Q: The target is the ARF-like 2-binding protein from Strigomonadinae, possibly just one domain of it: MDTEEGDFEIQGNPGTADDERFDSIVGTIEDFMIQFDLNGAINTLPGFSSVTNDHEKHTIFTNFLANVETELDNYVISRCSGFSTLAEVGELLEARKDEITDEVWEFLSDGCLDYVTFAEQWEKINP

The starting design is a 91-residue minibinder: MNEVERKYFSERFYEEMLELERRAREKMRREGRTEIASNGYVFTVKEVDDLEKLREFLFRRFREAKSERERFFYKRLIILYHRALLEFLSQ

Here is the predicted structure of the unmutated complex.
């Protein structure tokens, strides 16, 4: 691909159906991350101060992450084609992780939030 | 960055890219080089200071994209530009 201005040039391999599939999957995940209503999700939990047991808070956290993961999986399945399983998607993303942002990769591999950040947001949104 | 760009790129990512670009320009001047590359893409400038124009072009095309396909393609090119800066600086 060449520039229109003559001051720079970008050259690369022609786009393939695999590139379009990859771009669609990553873009769909990013769209999920952008539209995800954290406030709404946290407001379905018990109030932060009403849960005094730290182990119970952690259990609520792990269930929250599992629910977000399920929502993401459903979001991707409903909007993307060209794969047979979610394991296939995971393999594609890992193979091309240099072509996605660290934020997206960390969201996929570590979950949407770490516990400390989750707890801070939980207390702020639903004290 | 504008509202659309902030949805897809963190401020940290953008600030890091600017710093890498500054360092890359310094290295390009010292070595007499005008090319960086990553993952099969080659980014070439006429003059070292034209890296800014290349970056602005990528963000403009991303911002002005008329389809999801075009937007996602330029988003990936922005990421590859960032990687090309990193790889160049590690040489």
């Amino acid at each position: 691909m060449d520039t229109e201005e003559g001051d720079f040039e970008i050259q690369g391999n022609p786009g393939t159906a695999d590139d379009e599939r990859f771009d669609s999957i990553v873009g769909t995940i990013e769209d999920f991350m952008i539209q995800f209503d954290l406030n709404g999700a946290i407001n379905t939990l018990p109030g932060f101060s009403s849960v005094t047991n730290d182990h119970e808070k952690h259990t609520i956290f792990t269930n929250f992450l599992a629910n977000v993961e399920t929502e993401l999986d459903n979001y991707v399945i409903s909007r993307c084609s060209g794969f047979s399983t979610l394991a296939e998607v995971g393999e594609l993303l890992e193979a091309r992780k240099d072509e996605i942002t660290d934020e997206v990769w960390e969201f996929l591999s570590d979950g949407c939030l770490d516990y400390v950040t989750f707890a801070e947001q939980w207390e702020k949104i639903n004290p | 960055m504008n509202e659309v760009e902030r949805k897809y790129f963190s401020e940290r990512f953008y600030e890091e890219m600017l710093e890498l670009e500054r360092r890359a320009r310094e290295k390009m001047r010292r070595e007499g080089r005008t090319e960086i590359a990553s993952n099969g893409y080659v980014f070439t400038v006429k003059e070292v200071d034209d890296l800014e124009k290349l970056r602005e072009f990528l963000f403009r095309r991303f911002r002005e994209a008329k389809s999801e396909r075009e937007r996602f393609f330029y988003k990936r090119l922005i990421i590859l530009y960032h990687r090309a800066l990193l790889e160049f600086l590690s040489q």

Where do they meet?

A: All structures and outcomes here are computed, and none has been tested experimentally. The binder's second strand pairs with the target's strand around Glu9 and Gln11, while its third helix covers target Phe8 and Ile10. Its fourth helix lies against an acidic surface that includes target Glu20, Asp23 and Glu30. Each variant is compared with the template, the best design so far.

Q: What does p.Gly40Gln do, in the loop before the binder's second strand?

A: Predicted affinity holds steady, so the template stays. Glycine only grazes target Gln11, Gly12 and Asn13, and glutamine adds just a brush with Asp19.

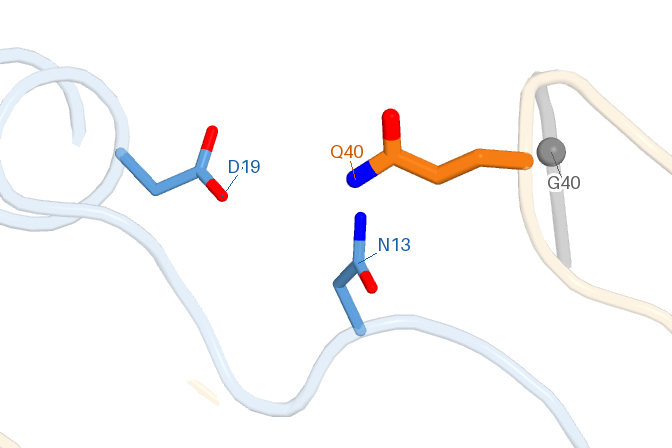
The p.Gly40Gln edit near target Asn13 and Asp19, with the old side chain gray, the new one orange and target residues blue. Each close-up shows one of several predicted models, with close polar atoms joined by dashes; some don't hold up in repeat predictions, and the text doesn't count them.

Q: And p.His82Tyr, in the fourth helix?

A: The predicted effect is neutral, and the edit is dropped. Neither ring makes a lasting contact with the target.

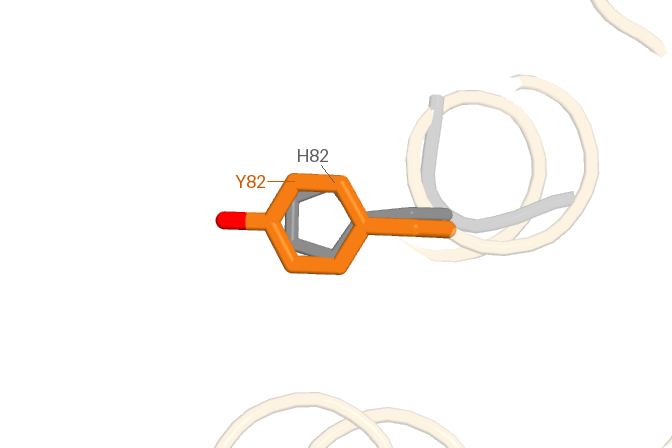
The p.His82Tyr edit, with no target residue near enough to draw.

Q: How does p.Tyr8Phe with p.Glu68Trp fare?

A: It is a much poorer predicted binder, with no reliable pose. Binder Tyr8 rests on target Glu30 and Ile34 and hydrogen-bonds to Asp31, a bond phenylalanine cannot make. Tryptophan removes a like charge near Asp31 but adds considerable bulk. Either edit could be responsible.

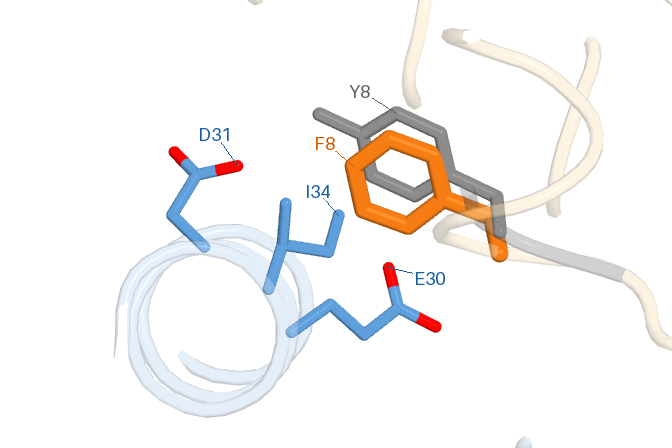
The p.Tyr8Phe edit overlaid on the template's pose, beside target Glu30, Asp31 and Ile34.

Q: What about p.Arg61Lys with p.Ile79Leu, in the third and fourth helices?

A: Predicted affinity falls, so neither is kept. Position 61 has no steady contact either way. The pose shifts: binder residue 79 leaves target Glu99, Ile100 and Thr101 for Ser24 and Gly27, and binder Tyr8 loses its original partners.

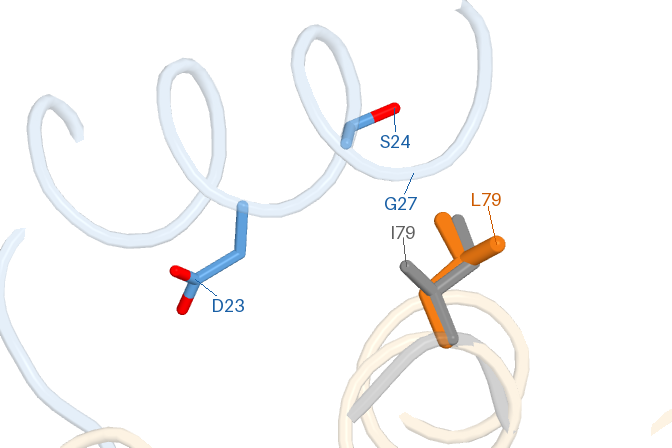
The p.Ile79Leu edit by target Asp23, Ser24 and Gly27, with the old binder overlaid on the new pose.

Q: And p.Phe57Leu with p.Arg76Glu?

A: The predicted effect is strongly negative, leaving no trustworthy pose. Binder Phe57 covers target Glu4, Phe8 and Ile10, while binder Arg76 forms salt bridges with Asp23 and Glu99. Glutamate would probably be repelled there, though the smaller leucine may also contribute.

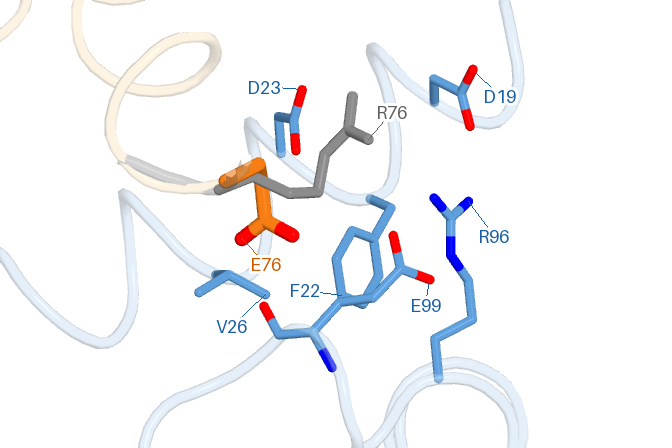
The p.Arg76Glu edit overlaid on the template's pose, near target Phe22, Asp23, Arg96 and Glu99.

Q: What happens when p.Asn39Arg, in a loop, accompanies p.Ile79Leu?

A: Predicted affinity rises, and this becomes the template. Binder Asn39 hardly reaches target Asp98, whereas arginine lies against Phe22 and bridges to Asp23 and Glu99, despite the nearby target Arg96. The pose shifts, again placing binder Leu79 on Ser24 and Gly27. The new salt bridges plausibly explain the gain, although arginine is not tested alone.

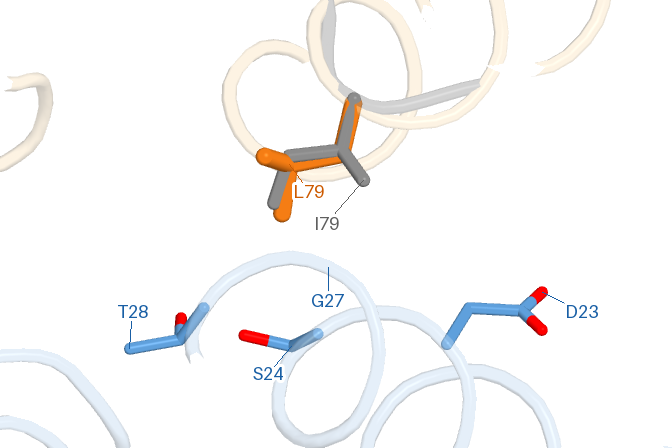
The p.Ile79Leu edit by target Asp23, Ser24, Gly27 and Thr28, with the old binder overlaid on the new pose.

Q: What does p.Leu80Asn do, next door?

A: Predicted affinity falls sharply, and no dependable pose emerges. Binder Leu80 sits against target Asp23. A smaller, polar asparagine may lose that packing or weaken the helix.

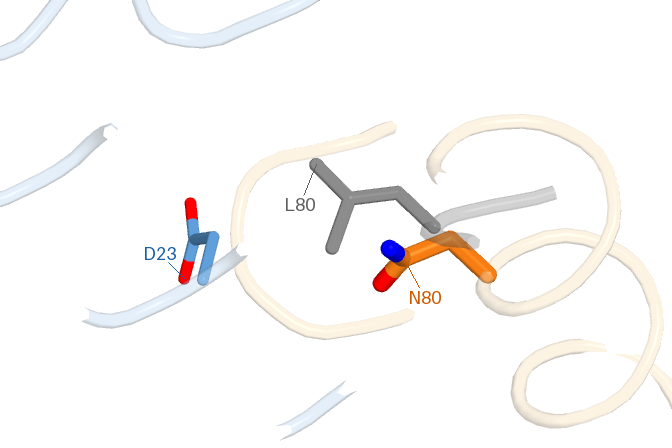
The p.Leu80Asn edit beside target Asp23.

Q: And p.Tyr41Phe, in the second strand?

A: This is a better predicted binder and is carried forward. Tyrosine touches the target from Ile10 through Pro14, while phenylalanine keeps only Gly12, Asn13 and Pro14. The contacts don't explain the gain; perhaps the hydroxyl is costly to bury.

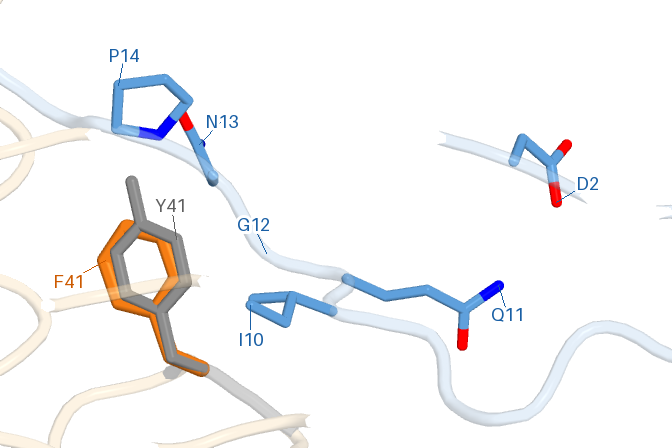
The p.Tyr41Phe edit beside target Ile10 through Pro14.

Q: How about p.Lys53Arg, in the third helix?

A: The predicted effect is strongly negative, so lysine stays. Both side chains lie on target Asp7 and Phe8 and form a salt bridge with Asp7, leaving the drop unexplained.

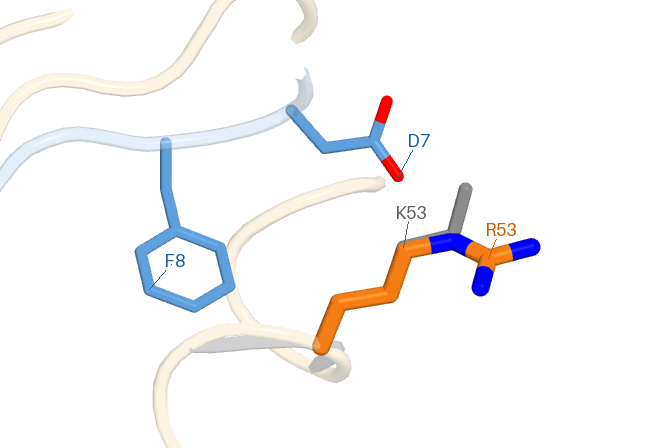
The p.Lys53Arg edit by target Asp7 and Phe8, with the old binder overlaid on the new pose.

Q: What of p.Phe43Trp with p.Asp50His?

A: Predicted affinity barely moves, and neither is kept. Tryptophan retains the contact with target Ile10. Histidine replaces a like charge near target Asp7 with a hydrogen bond to its backbone. However, binder Phe41 loses Asn13 and Pro14, and binder Leu58 loses Ile10, so gains and losses may cancel.

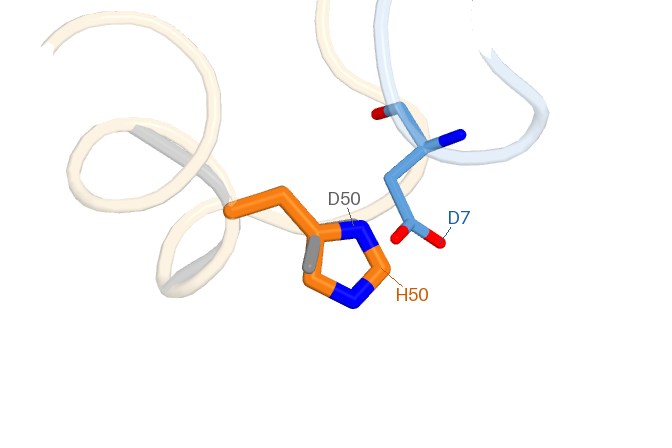
The p.Asp50His edit beside target Asp7.

Q: And p.Arg76Lys, in the fourth helix?

A: The variant is a far poorer predicted binder, without a credible pose. Binder Arg76 now touches target Glu20, bridges to Asp23 and hydrogen-bonds to the Pro14 backbone. Lysine keeps the charge but probably cannot span these partners as arginine's broad tip does.

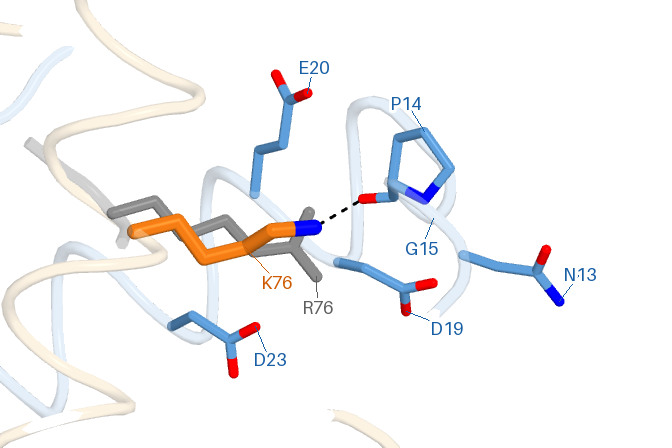
The p.Arg76Lys edit near target Pro14, Glu20 and Asp23.

Q: What comes of p.Glu16His with p.Leu79His, in the second and fourth helices?

A: The predicted effect is positive, and both enter the template. Binder residue 16 stays on target Ile34 but sheds a negative charge, which may suit this acidic target. Binder His79 keeps Gly27 and releases Ser24, while binder Lys75 gains hydrogen bonds to the Ser24 backbone and Thr28. The credit cannot be divided.

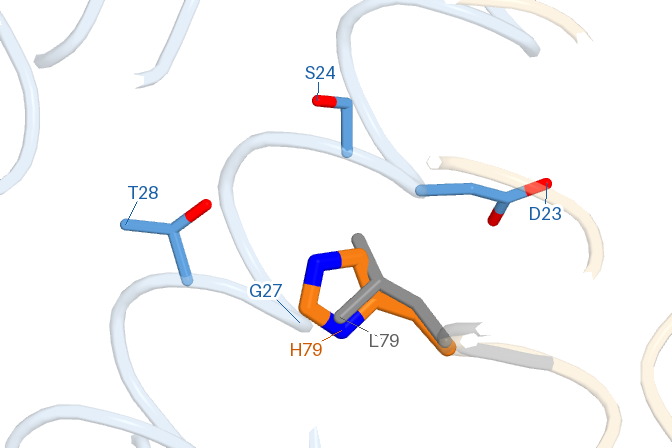
The p.Leu79His edit near target Asp23, Ser24, Gly27 and Thr28.

Q: And p.Lys53Glu with p.Arg83Thr?

A: Predicted affinity is about the same, so the template stands. Glutamate keeps target Phe8 but puts a like charge beside Asp7, and threonine gives up arginine's salt bridge to target Glu30. Neither bridge appears essential.

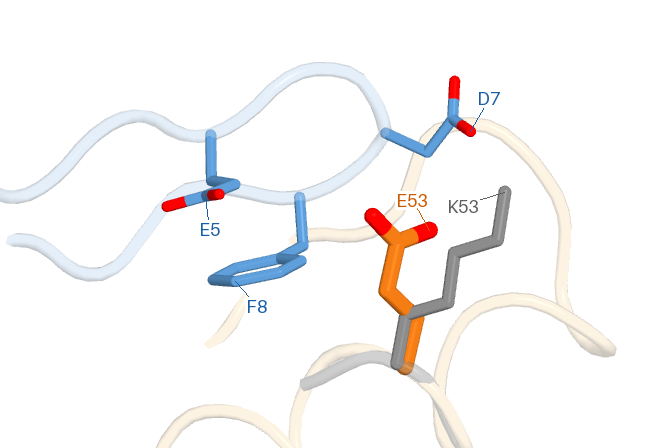
The p.Lys53Glu edit near target Glu5, Asp7 and Phe8.

Q: What about p.Phe43Leu with p.Lys53Arg?

A: It is neither a better nor a poorer predicted binder and is set aside. Leucine still meets target Ile10, and arginine retains Asp7 and Phe8. Arginine's earlier penalty therefore seems to depend on context, as both the template and the accompanying edit differ here.

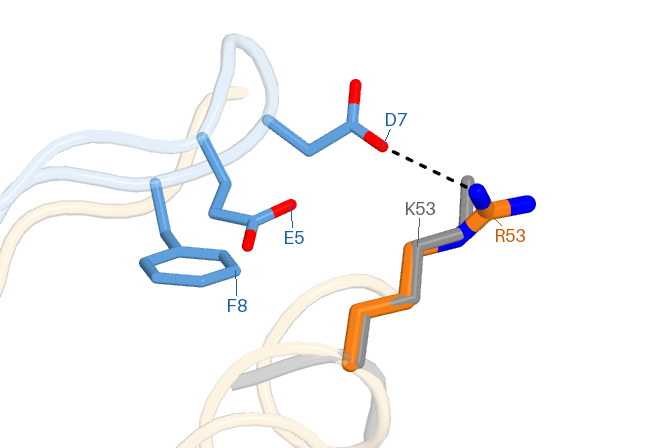
The p.Lys53Arg edit near target Glu5, Asp7 and Phe8.

Q: And p.Phe13Glu with p.Leu54Lys, in the second and third helices?

A: Predicted affinity falls steeply, and the pose becomes uncertain. Binder Phe13 rests on target Asp31, which could repel glutamate. Binder Leu54 covers target Phe8 and Ile10, a greasy patch ill suited to lysine. Either mismatch might suffice.

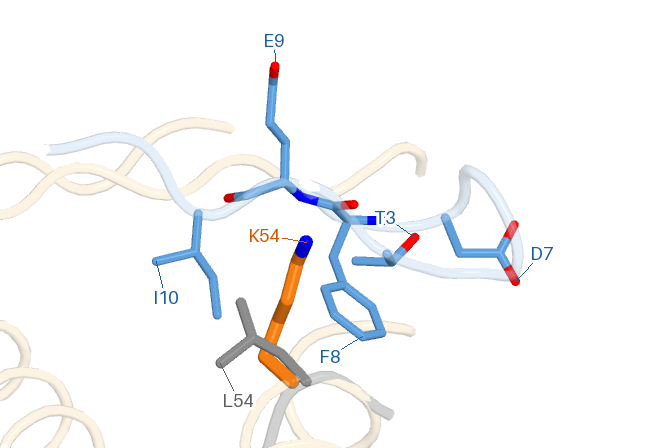
The p.Leu54Lys edit overlaid on the template's pose, near target Asp7, Phe8 and Ile10.

Q: What does p.Phe72Val do, in the fourth helix?

A: The predicted effect is negligible, and phenylalanine stays. The ring touches target Cys80 and Ser81, whereas valine meets Glu20, so a large side chain seems optional.

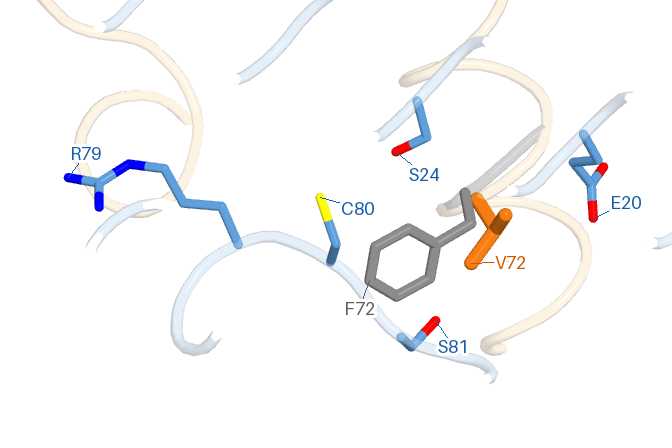
The p.Phe72Val edit near target Glu20, Cys80 and Ser81.

Q: And p.Glu47Asn with p.His79Leu?

A: This is a poorer predicted binder and is not kept. Loop position 47 has no steady contact either way. Leucine regains target Ser24, while binder Lys75 loses its bonds to the Ser24 backbone and Thr28. That suggests His79 supports those bonds, though the loop edit could also matter.

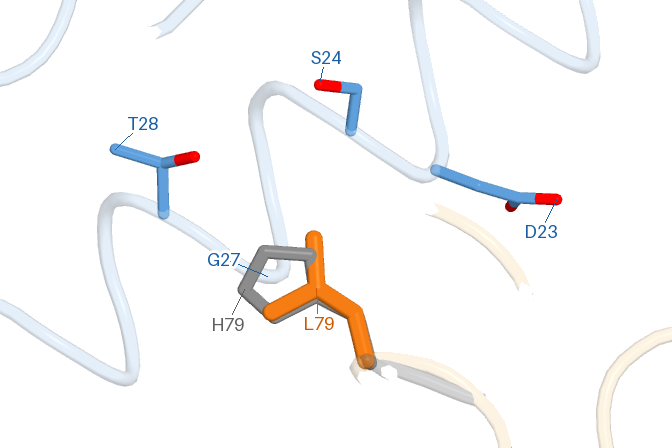
The p.His79Leu edit near target Asp23, Ser24, Gly27 and Thr28.

Q: How does p.Phe57Asn with p.Arg61His fare?

A: Predicted affinity is essentially unchanged, so the template remains. Asparagine keeps target Phe8 and trades Ile10 for a hydrogen bond to Glu5, which may compensate. Histidine loses only arginine's faint contact with target Glu4.

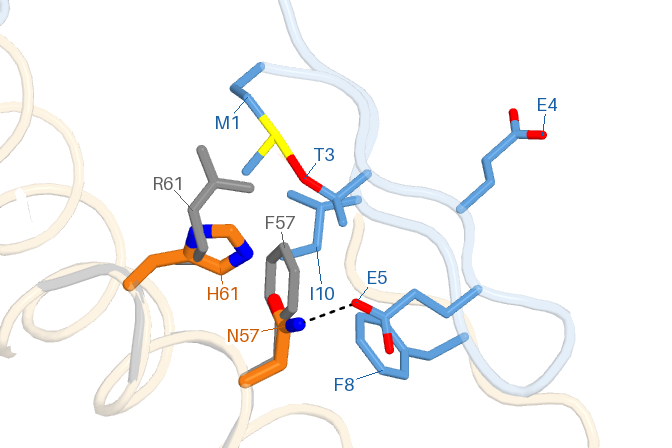
The p.Phe57Asn and p.Arg61His edits near target Glu4, Glu5, Phe8 and Ile10.

Q: Which design is best overall?

A: The one carrying p.Glu16His, p.Asn39Arg, p.Tyr41Phe and p.Ile79His. It is a far better predicted binder than the start, with a confidently modelled interface: MNEVERKYFSERFYEHMLELERRAREKMRREGRTEIASRGFVFTVKEVDDLEKLREFLFRRFREAKSERERFFYKRLIHLYHRALLEFLSQ

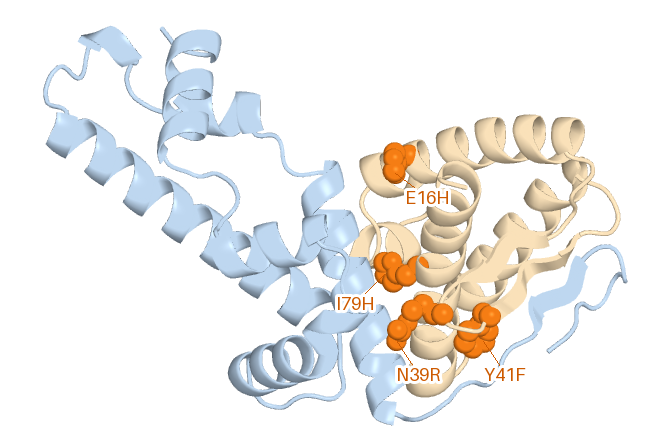
The final complex, with the target pale blue, the binder pale orange and side chains that differ from the start as orange spheres.

Q: What does this target want from a binder?

A: The predictions favor a paired strand alongside a helix that engages the acidic surface. Binder Val42, Thr44 and Lys46 supply backbone hydrogen bonds, with phenylalanine preferred to tyrosine at 41. Hydrophobic residues at 43 and 54 cover target Ile10 and Phe8. Around target Asp23, the predictions favor binder Arg76 and Leu80, and probably Arg39. Binder His79 with Lys75 appears to suit target Ser24, Gly27 and Thr28.

Binder positions 43, 57, 72, 82 and 83 tolerate some substitution, while 53 depends on context. The clearest things to avoid are lysine at 76 and asparagine at 80. Paired edits also caution against acids at 13 or 76 and a positive charge at 54.